# A nanobody against a Streptomyces NAD(P)-binding protein

The surface covered by the starting nanobody is a largely hydrophobic β-strand together with the helices and loops around it. The target is an NAD(P)-binding domain-containing protein from Streptomyces, and the sequence used may represent a single domain.

Target: MERIGIIGVGEIGRAVVEGLSDGVEEPPEIHLSPRGARTAAELAGRYPNVRARAGNQDVVDGSDVVIVAVRPQDRAEALDALLVGLGRPGRPS

Starting nanobody: QVQLVESGGGLVQPGGSLRLSCAASGFISSNETMGWFRQDPGKEREFVAALYLSSGSTAYADSVKGRFTISRDNAKNTLYLQMNNPKPEDTAVYYCARMPSGYTGDYFILIIYWGQGTQVTVSS

Co-folded model of the target and the binder:
């Protein structure tokens, strides 16, 4: 089973986690970004296959497929770490 | 299923050149972005270059502009990274990626599929 990362944990991210995990005998390993705060922590507590990660790069490093699902106003921030922003000093992991 | 297979990595001397290839199996739509990323052990994966398939537009990380060129052969479904004048700081595992994207209702959705990577080592 693939390792799946989700960046931008909101309604869509929750539905993906629940659909892949609820009643599933061998659910995939799922890594959640810390954004969407309470939802990520709640899902990690509910499902043993789900881990909340410290940052977006940790999600990328642990995943074969990464799903970014964010509201349009959050698009630029979510893409920054993935496409252009990795050179910034002091960025938390 | 789509698979991405990188090749062409290896040892190269500064000032030389190397061409990385990424063979994609399966359907790739014109609304996708394809790209190259790289990662040193223990460090964050960083963007190198991207190609918008619909327009042919390209983007490069500042550290590689003028030295690396991303290109595609549609007939072979293959993405390339031409690495000219490599430097020791270009040493990394290079990953090919495909990135379909779109909007659904209130959300922007991007999916990133990674290849397994190919090692490039630049030494004196």
């Amino acid at each position: 089973m693939e390792r799946i990362g989700i960046i931008g944990v909101g309604e869509i991210g929750r539905a993906v986690v629940e659909g892949l995990s609820d009643g599933v005998e061998e659910p995939p390993e799922i890594h959640l970004s810390p954004r969407g705060a309470r939802t990520a922590a709640e899902l990690a507590g509910r499902y043993p296959n789900v881990r909340a990660r410290a940052g977006n790069q940790d999600v990328v490093d642990g995943s074969d497929v990464v799903i970014v699902a964010v509201r349009p106003q959050d698009r630029a921030e979510a893409l920054d770490a993935l496409l252009v922003g990795l050179g910034r000093p002091g960025r938390p992991s | 299923q789509v698979q991405l297979v990188e090749s062409g990595g290896g040892l190269v001397q500064p000032g030389g050149s190397l061409r990385l290839s990424c063979a994609a199996s399966g359907f790739i739509s014109s609304n996708e972005t394809m790209g190259w990323f790289r990662q040193d052990p223990g460090k964050e994966r960083e963007f190198v270059a991207a190609l918008y398939l619909s327009s042919g537009s390209t983007a490069y990380a500042d550290s590689v502009k003028g030295r690396f060129t991303i290109s595609r052969d549609n007939a072979k479904n293959t993405l390339y990274l031409q690495m000219n004048n490599p430097k020791p700081e270009d040493t990394a595992v290079y990953y090919c990626a495909r990135m379909p994207s779109g909007y659904t209702g209130d959300y922007f959705i991007l999916i990133i599929y990674w290849g397994q990577g190919t090692q490039v080592t630049v030494s004196s």

All structures and outcomes here come from computed models of the complex and their interface ratings, with nothing measured. Numbering is sequential along each chain and follows no antibody scheme.

The binder's CDR3 pairs with the target strand, with F108, L110 and I112 forming backbone hydrogen bonds to target V70, V68 and V66. Framework W114 extends the pairing to target D64. Binder F37 and F47 rest on target L83, while Q39, E44 and R45 meet the target helix bearing Q57, V60 and D61.

Each trial mutates the reference, meaning the best design so far, and is compared with it. Mutations always name binder residues.

## CDR3 and the target strand

Trial 1, M99P+F108L, ranks far worse than the starting design. Binder F108 normally lies against target V70, R75 and L79, whereas M99 has no stable contact. The variant has no reliable pose. Leucine offers less surface than the phenyl ring and proline restricts the CDR3 backbone, so either could be responsible.

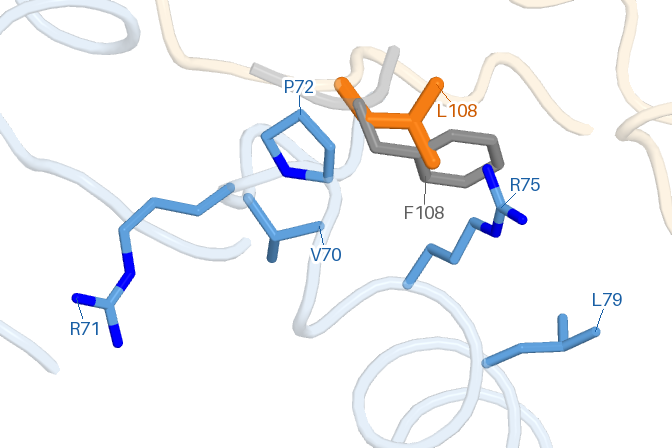
F108L beside target V70, R71, P72, R75 and L79, with the old side chain in gray, the new one in orange and target residues in blue. Dashes in these pictures mark polar contacts in a single prediction; the discussion ignores those that don't recur across predictions.

With D106Y+F108M in trial 2, the modelled interface deteriorates sharply. Binder D106 only grazes target V70, R71 and P72, and the model cannot place the variant with confidence. Methionine keeps position 108 hydrophobic but may be too flexible to stand in for a flat ring, although the bulky tyrosine could also interfere.

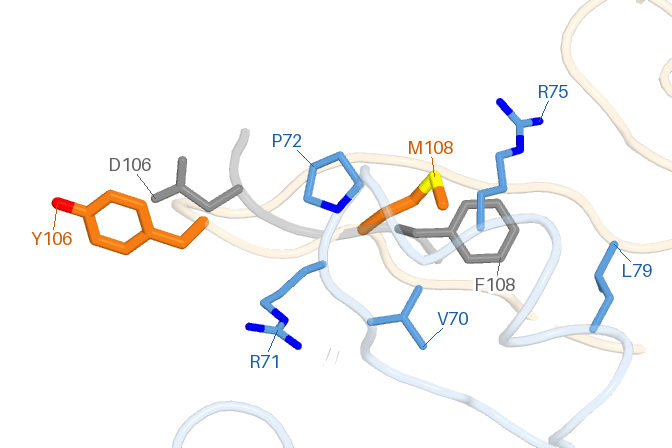
F108M and D106Y with target V70, R71, P72, R75 and L79.

Trial 3 makes N31T+F108N and ranks worse, with no dependable pose. Binder N31, in CDR1, has no consistent contact to lose. Suspicion therefore falls on the small polar amide at 108, a poor chemical match for target V70 and L79.

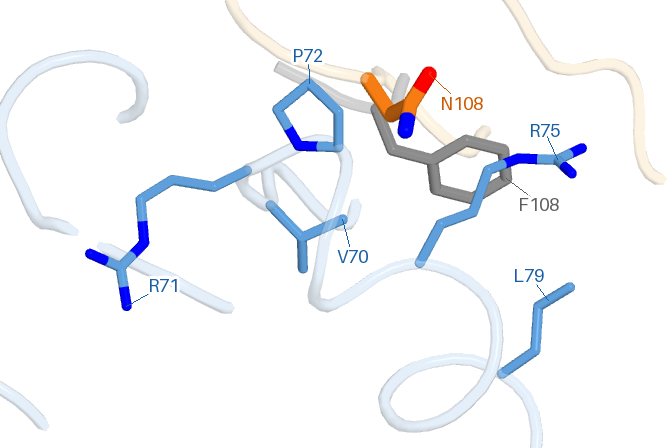
F108N with target V70, R71, P72, R75 and L79.

F108I+I109T, in trial 4, ranks much worse. These adjacent binder residues touch different patches, with I109 packing on target I12 and A69. The variant cannot be positioned reliably, perhaps because it loses the ring and brings a hydroxyl to a nonpolar patch at the same time.

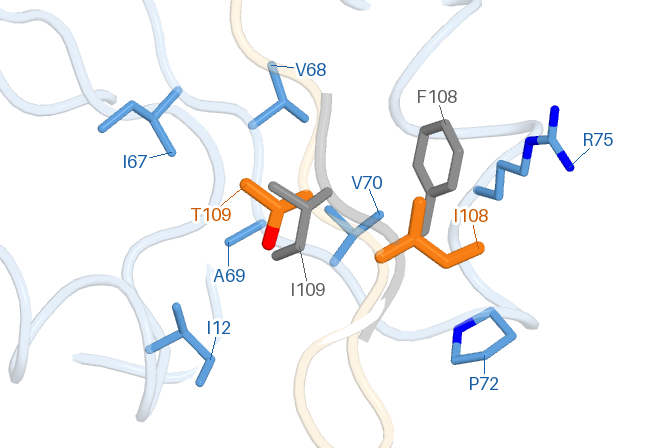
F108I and I109T with target I12, I67, V68, A69, V70, P72 and R75.

In trial 5, Y103R+I111D causes a large deterioration. In the reference, binder Y103 rests on target P72, and I111 lightly brushes target V65, V66 and I67. Both positions become charged, and the binding pose is left uncertain. Aspartate beside these aliphatic residues would plausibly be costly to desolvate, but the loss of the tyrosine may matter too.

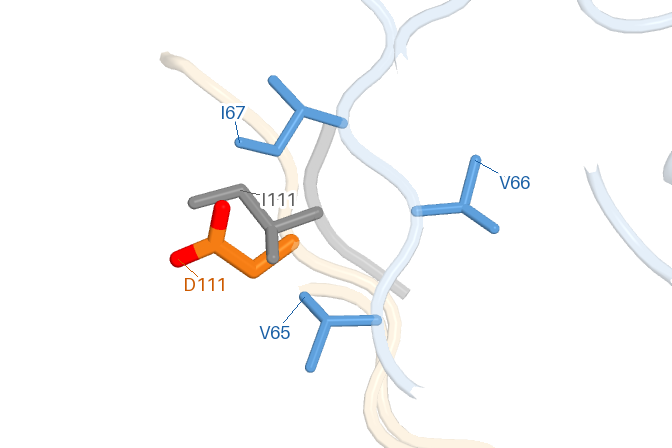
I111D, with the variant overlaid on the earlier design's pose, beside target V65, V66 and I67.

Trial 6, D106F+I112Q, also ranks far below the reference. Binder I112 bonds to the backbone of target V66 and packs against target L82. Glutamine could keep the backbone bond but suits a leucine neighbor poorly. Without a trustworthy pose, its effect cannot be separated from that of the new ring at 106.

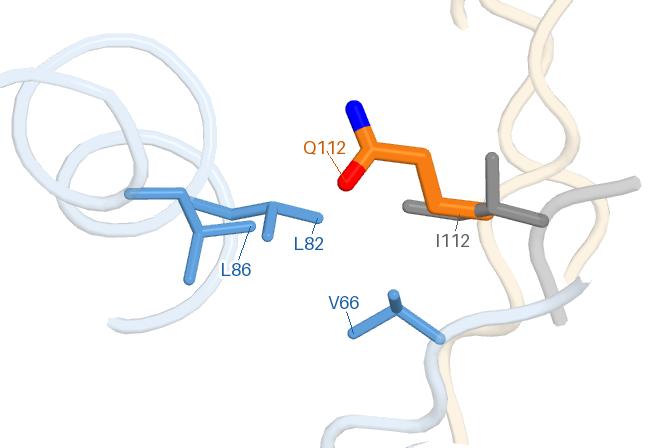
I112Q with target V66, L82 and L86.

The modelled interface deteriorates with D106M+I111M in trial 7. This variant holds a pose, in which binder M106 skims target V70, R71 and P72 much as the aspartate does. Binder M111 now packs on target I67, so the contacts do not explain the decline. Methionine's lower preference for β-strands, compared with isoleucine, is one possibility.

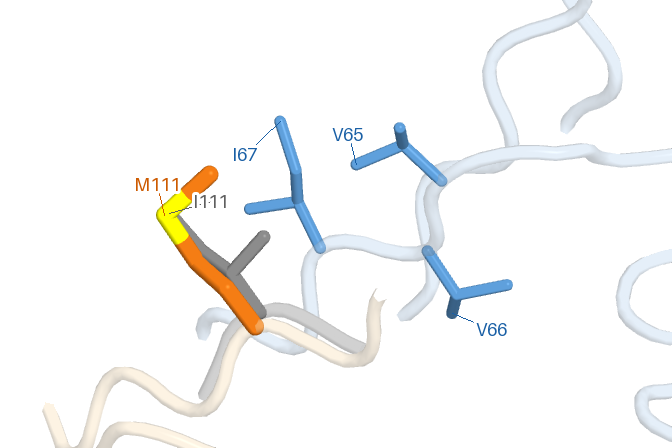
I111M with target V65, V66 and I67.

Trial 8 combines N31T+F108S and ranks far worse, again without a credible pose. It differs from trial 3 only at position 108, and its drop is larger. Serine presumably covers even less of target V70, R75 and L79 than asparagine can.

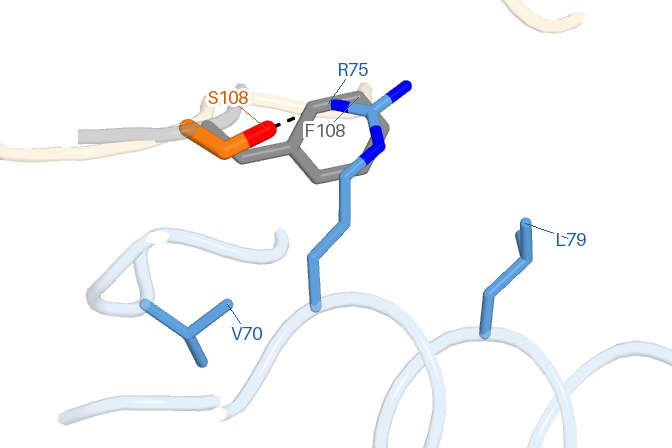
F108S with target V70, R75 and L79.

A steep decline follows F108I+I112Y in trial 9. Both binder positions belong to the strand pairing, and no convincing complex emerges. Isoleucine may underfill the site at 108 while tyrosine crowds the one beside target L82, so moving the aromatic ring along the strand appears to be no substitute.

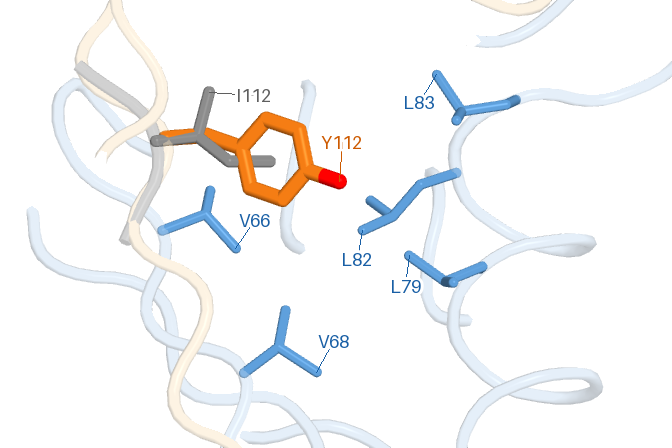
I112Y with target V66, V68, L79, L82 and L83.

Trial 10, F108L+I111V, ranks worse. Binder L108 keeps the backbone bond to target V70 and the packing on V70 and R75, but no longer reaches L79. Binder V111 remains marginal to the interface, and F37 gains contact with target L86. Leucine thus seems a partial replacement for the ring. Its retained pose here suggests that M99P contributes to the larger drop in trial 1.

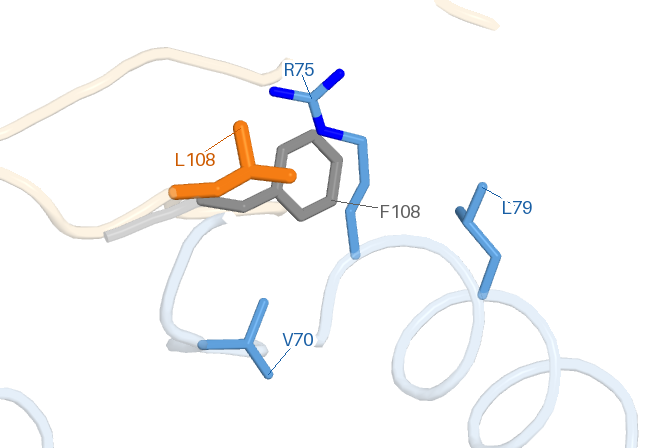
F108L with target V70, R75 and L79.

With L110I+I112E, trial 11 deteriorates severely. In the reference, binder L110 both bonds to and packs on target V68. The mutations shift its branch point toward the backbone and bring a charge next to target L82, and the pose is unresolved. The glutamate is the likelier culprit chemically, though it is not tested alone.

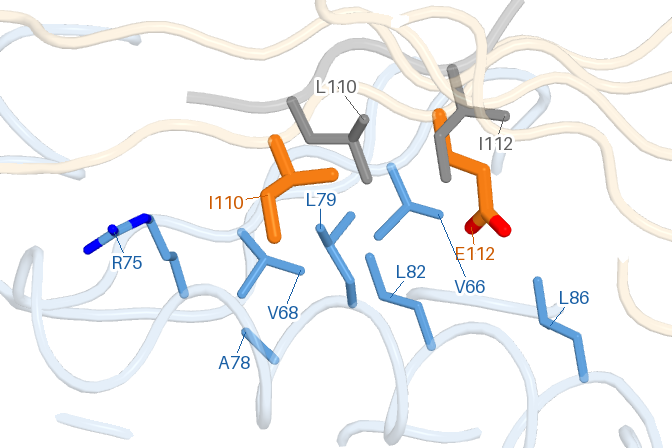
L110I and I112E with target V66, V68, R75, A78, L79, L82 and L86.

## CDR2 and the edge of the interface

Trial 12, S55Y+S57D, ranks better. Neither CDR2 position has a stable target contact before or after, so any benefit appears indirect. Elsewhere, binder F47 gains a backbone hydrogen bond with target V84, Y52 packs on target P92, and W114 packs on target L83. Binder F108 loses contact with target L79, which shows that this contact is dispensable. Both mutations are carried into the new reference.

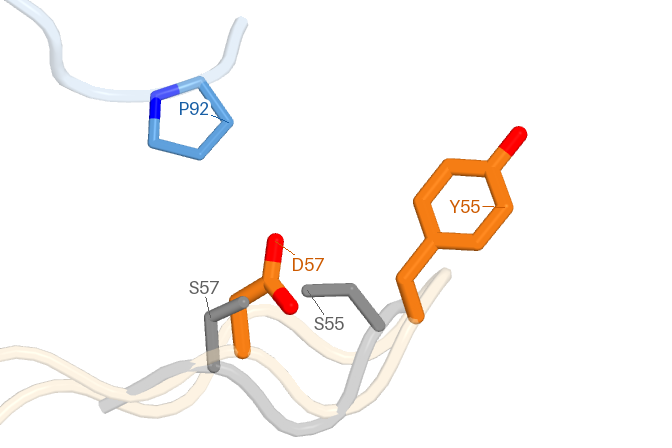
S57D and S55Y with target P92.

## CDR3 near target I12 and V70

In trial 13, I109S+Y113F ranks far worse than the updated reference. Binder F113 packs on target V65 just as the tyrosine does. Binder S109, however, gives up the packing on target I12 and A69 and merely brushes V68, while the neighboring F108 loses its packing on target V70. The contacts point to the loss of hydrophobic bulk at 109 as the probable cause.

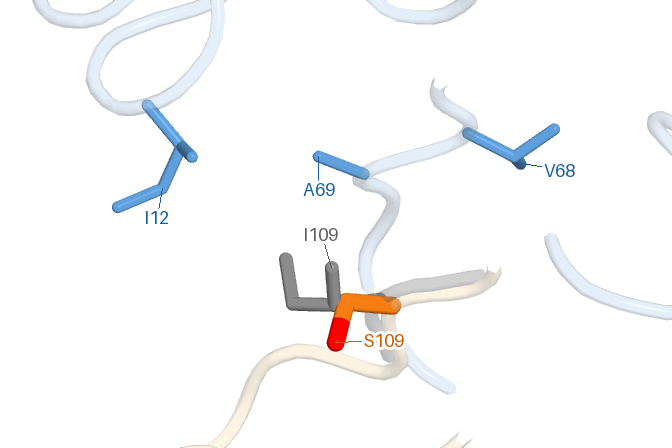
I109S with target I12, V68 and A69.

Y107F+F108R, in trial 14, makes the modelled interface deteriorate heavily. Binder Y107 ordinarily lies on target I12, V70 and R71, and phenylalanine preserves its ring. Arginine at 108 is the more drastic change, putting a positive charge at a site bordered by target V70 and R75. That mismatch may explain why no reliable pose is found.

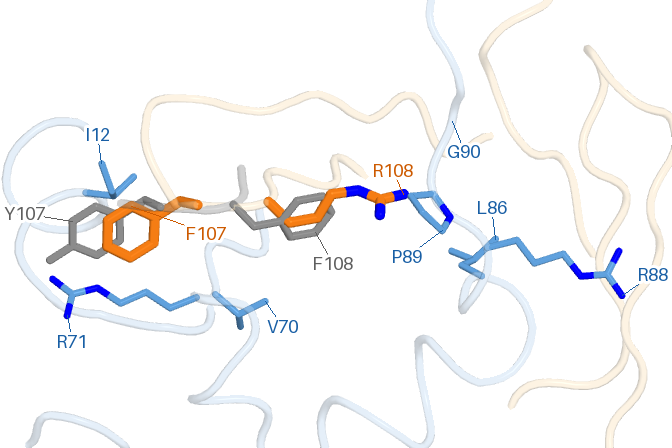
F108R and Y107F with target I12, V70, R71, L86, R88, P89 and G90.

## The CDR loops and the target's C-terminal segment

The modelled interface improves with M99G+S101R in trial 15. Binder M99, which by now grazes target L86, becomes a glycine with no lasting contact. Binder S101 has no stable partner, but the longer arginine hydrogen-bonds to the backbone of target L86 and R88, where exposed carbonyls would suit its guanidinium group.

Binder T33 also gains packing on target L86, F37 shifts from target L83 to L82, and R45 adds a backbone hydrogen bond to target Q57. Binder F47 loses its bond to target V84 and its packing on L86. Glycine may make room for this rearrangement, so the credit is shared, and both mutations join the reference.

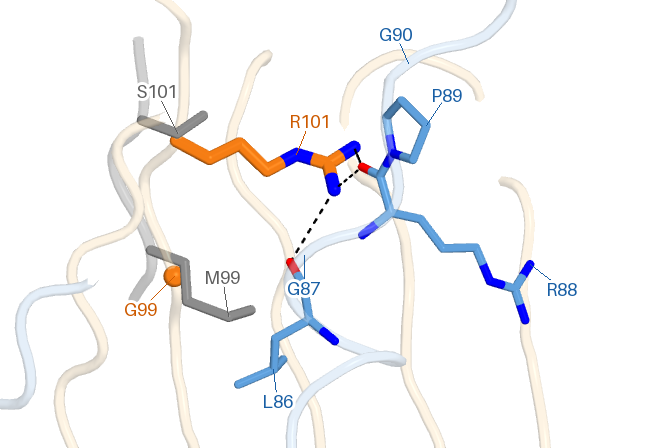
S101R and M99G with target L86, G87, R88, P89 and G90.

Trial 16, T33L+D57T, ranks much worse. In the current reference, binder T33 packs on target L86 and D57 has formed a salt bridge with target R91. Threonine cannot supply that charge, and leucine may be too large at 33. The variant has no well-defined pose to distinguish these explanations.

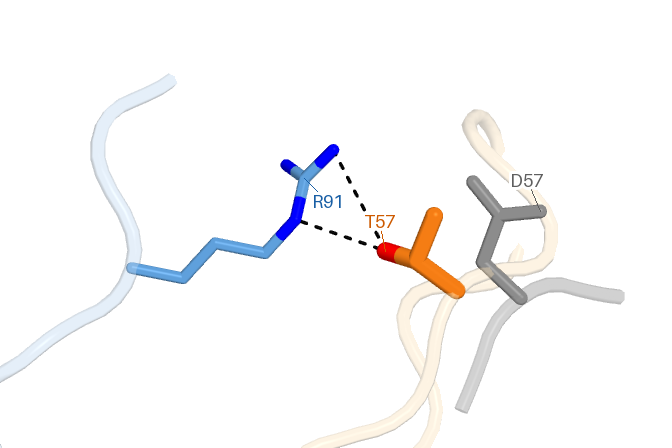
D57T with target R91.

Trial 17 makes L53G+P100K and ranks better. Neither position holds a target contact in either design. Binder Y52 nevertheless gains packing on target G90, and D57 both packs on target R91 and hydrogen-bonds to its backbone, while Y103 loses its packing on target P72. Added flexibility in CDR2 or CDR3 may let the neighboring residues settle against the target. Both mutations are retained.

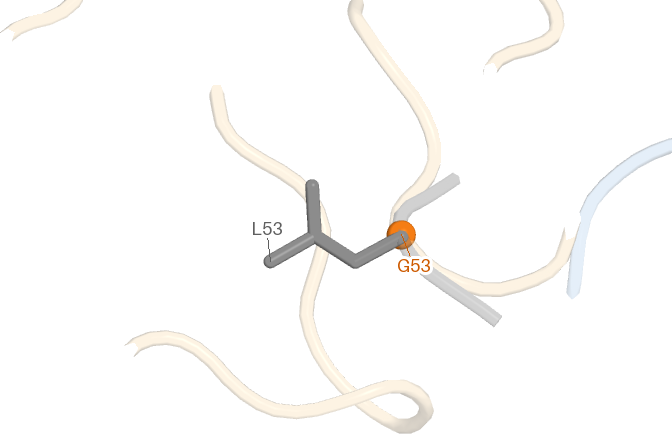
L53G, with no target residue near enough to be drawn.

## The complete interface

The best design overall is that of trial 17, which carries L53G+S55Y+S57D+M99G+P100K+S101R. It ranks far better than the start, and its interface is predicted with confidence.

Final nanobody: QVQLVESGGGLVQPGGSLRLSCAASGFISSNETMGWFRQDPGKEREFVAALYGSYGDTAYADSVKGRFTISRDNAKNTLYLQMNNPKPEDTAVYYCARGKRGYTGDYFILIIYWGQGTQVTVSS

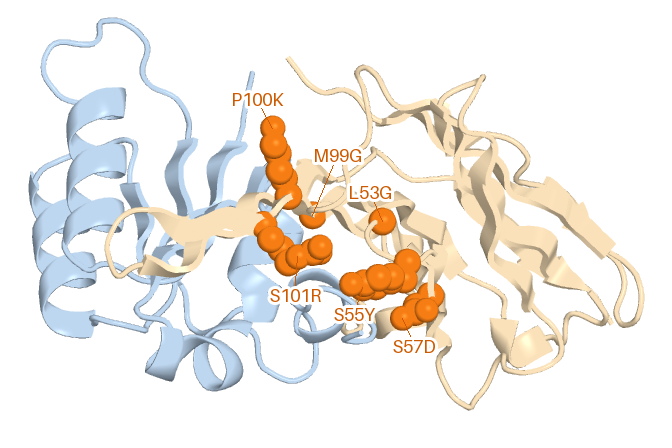
The final complex, with the target in pale blue, the binder in pale orange and side chains that differ from the start as orange spheres.

The predictions favor a binder that pairs its CDR3 backbone with target D64, V66, V68 and V70 and lines that strand with hydrophobic side chains. Binder 108 is best left as phenylalanine, which finally packs on target R75 and G87. Aliphatic residues suit 109 against target A69, 110 against V68, L86 and G87, and 112 against V66, L83 and L86. Aromatic Y107 and Y113 cover target I12 and V65 respectively, while the framework holds target Q57, V60, D61 and L82.

The target's C-terminal segment favors hydrogen bonding and charge alongside packing. Binder R101 reaches the backbone of target R88, D57 pairs with R91, Y52 bonds to G85 and R88, and Y55 lies on R91 and S93. Binder T33 rests on target L86, and glycines at 53 and 99 may help the loops fit.

The predictions argue against replacing F108, placing polar or charged side chains at 109, 111 or 112, adding hydrophobic bulk at 106, or removing the acid at 57. Because every mutation is tested with a partner, these preferences remain inferences about individual positions.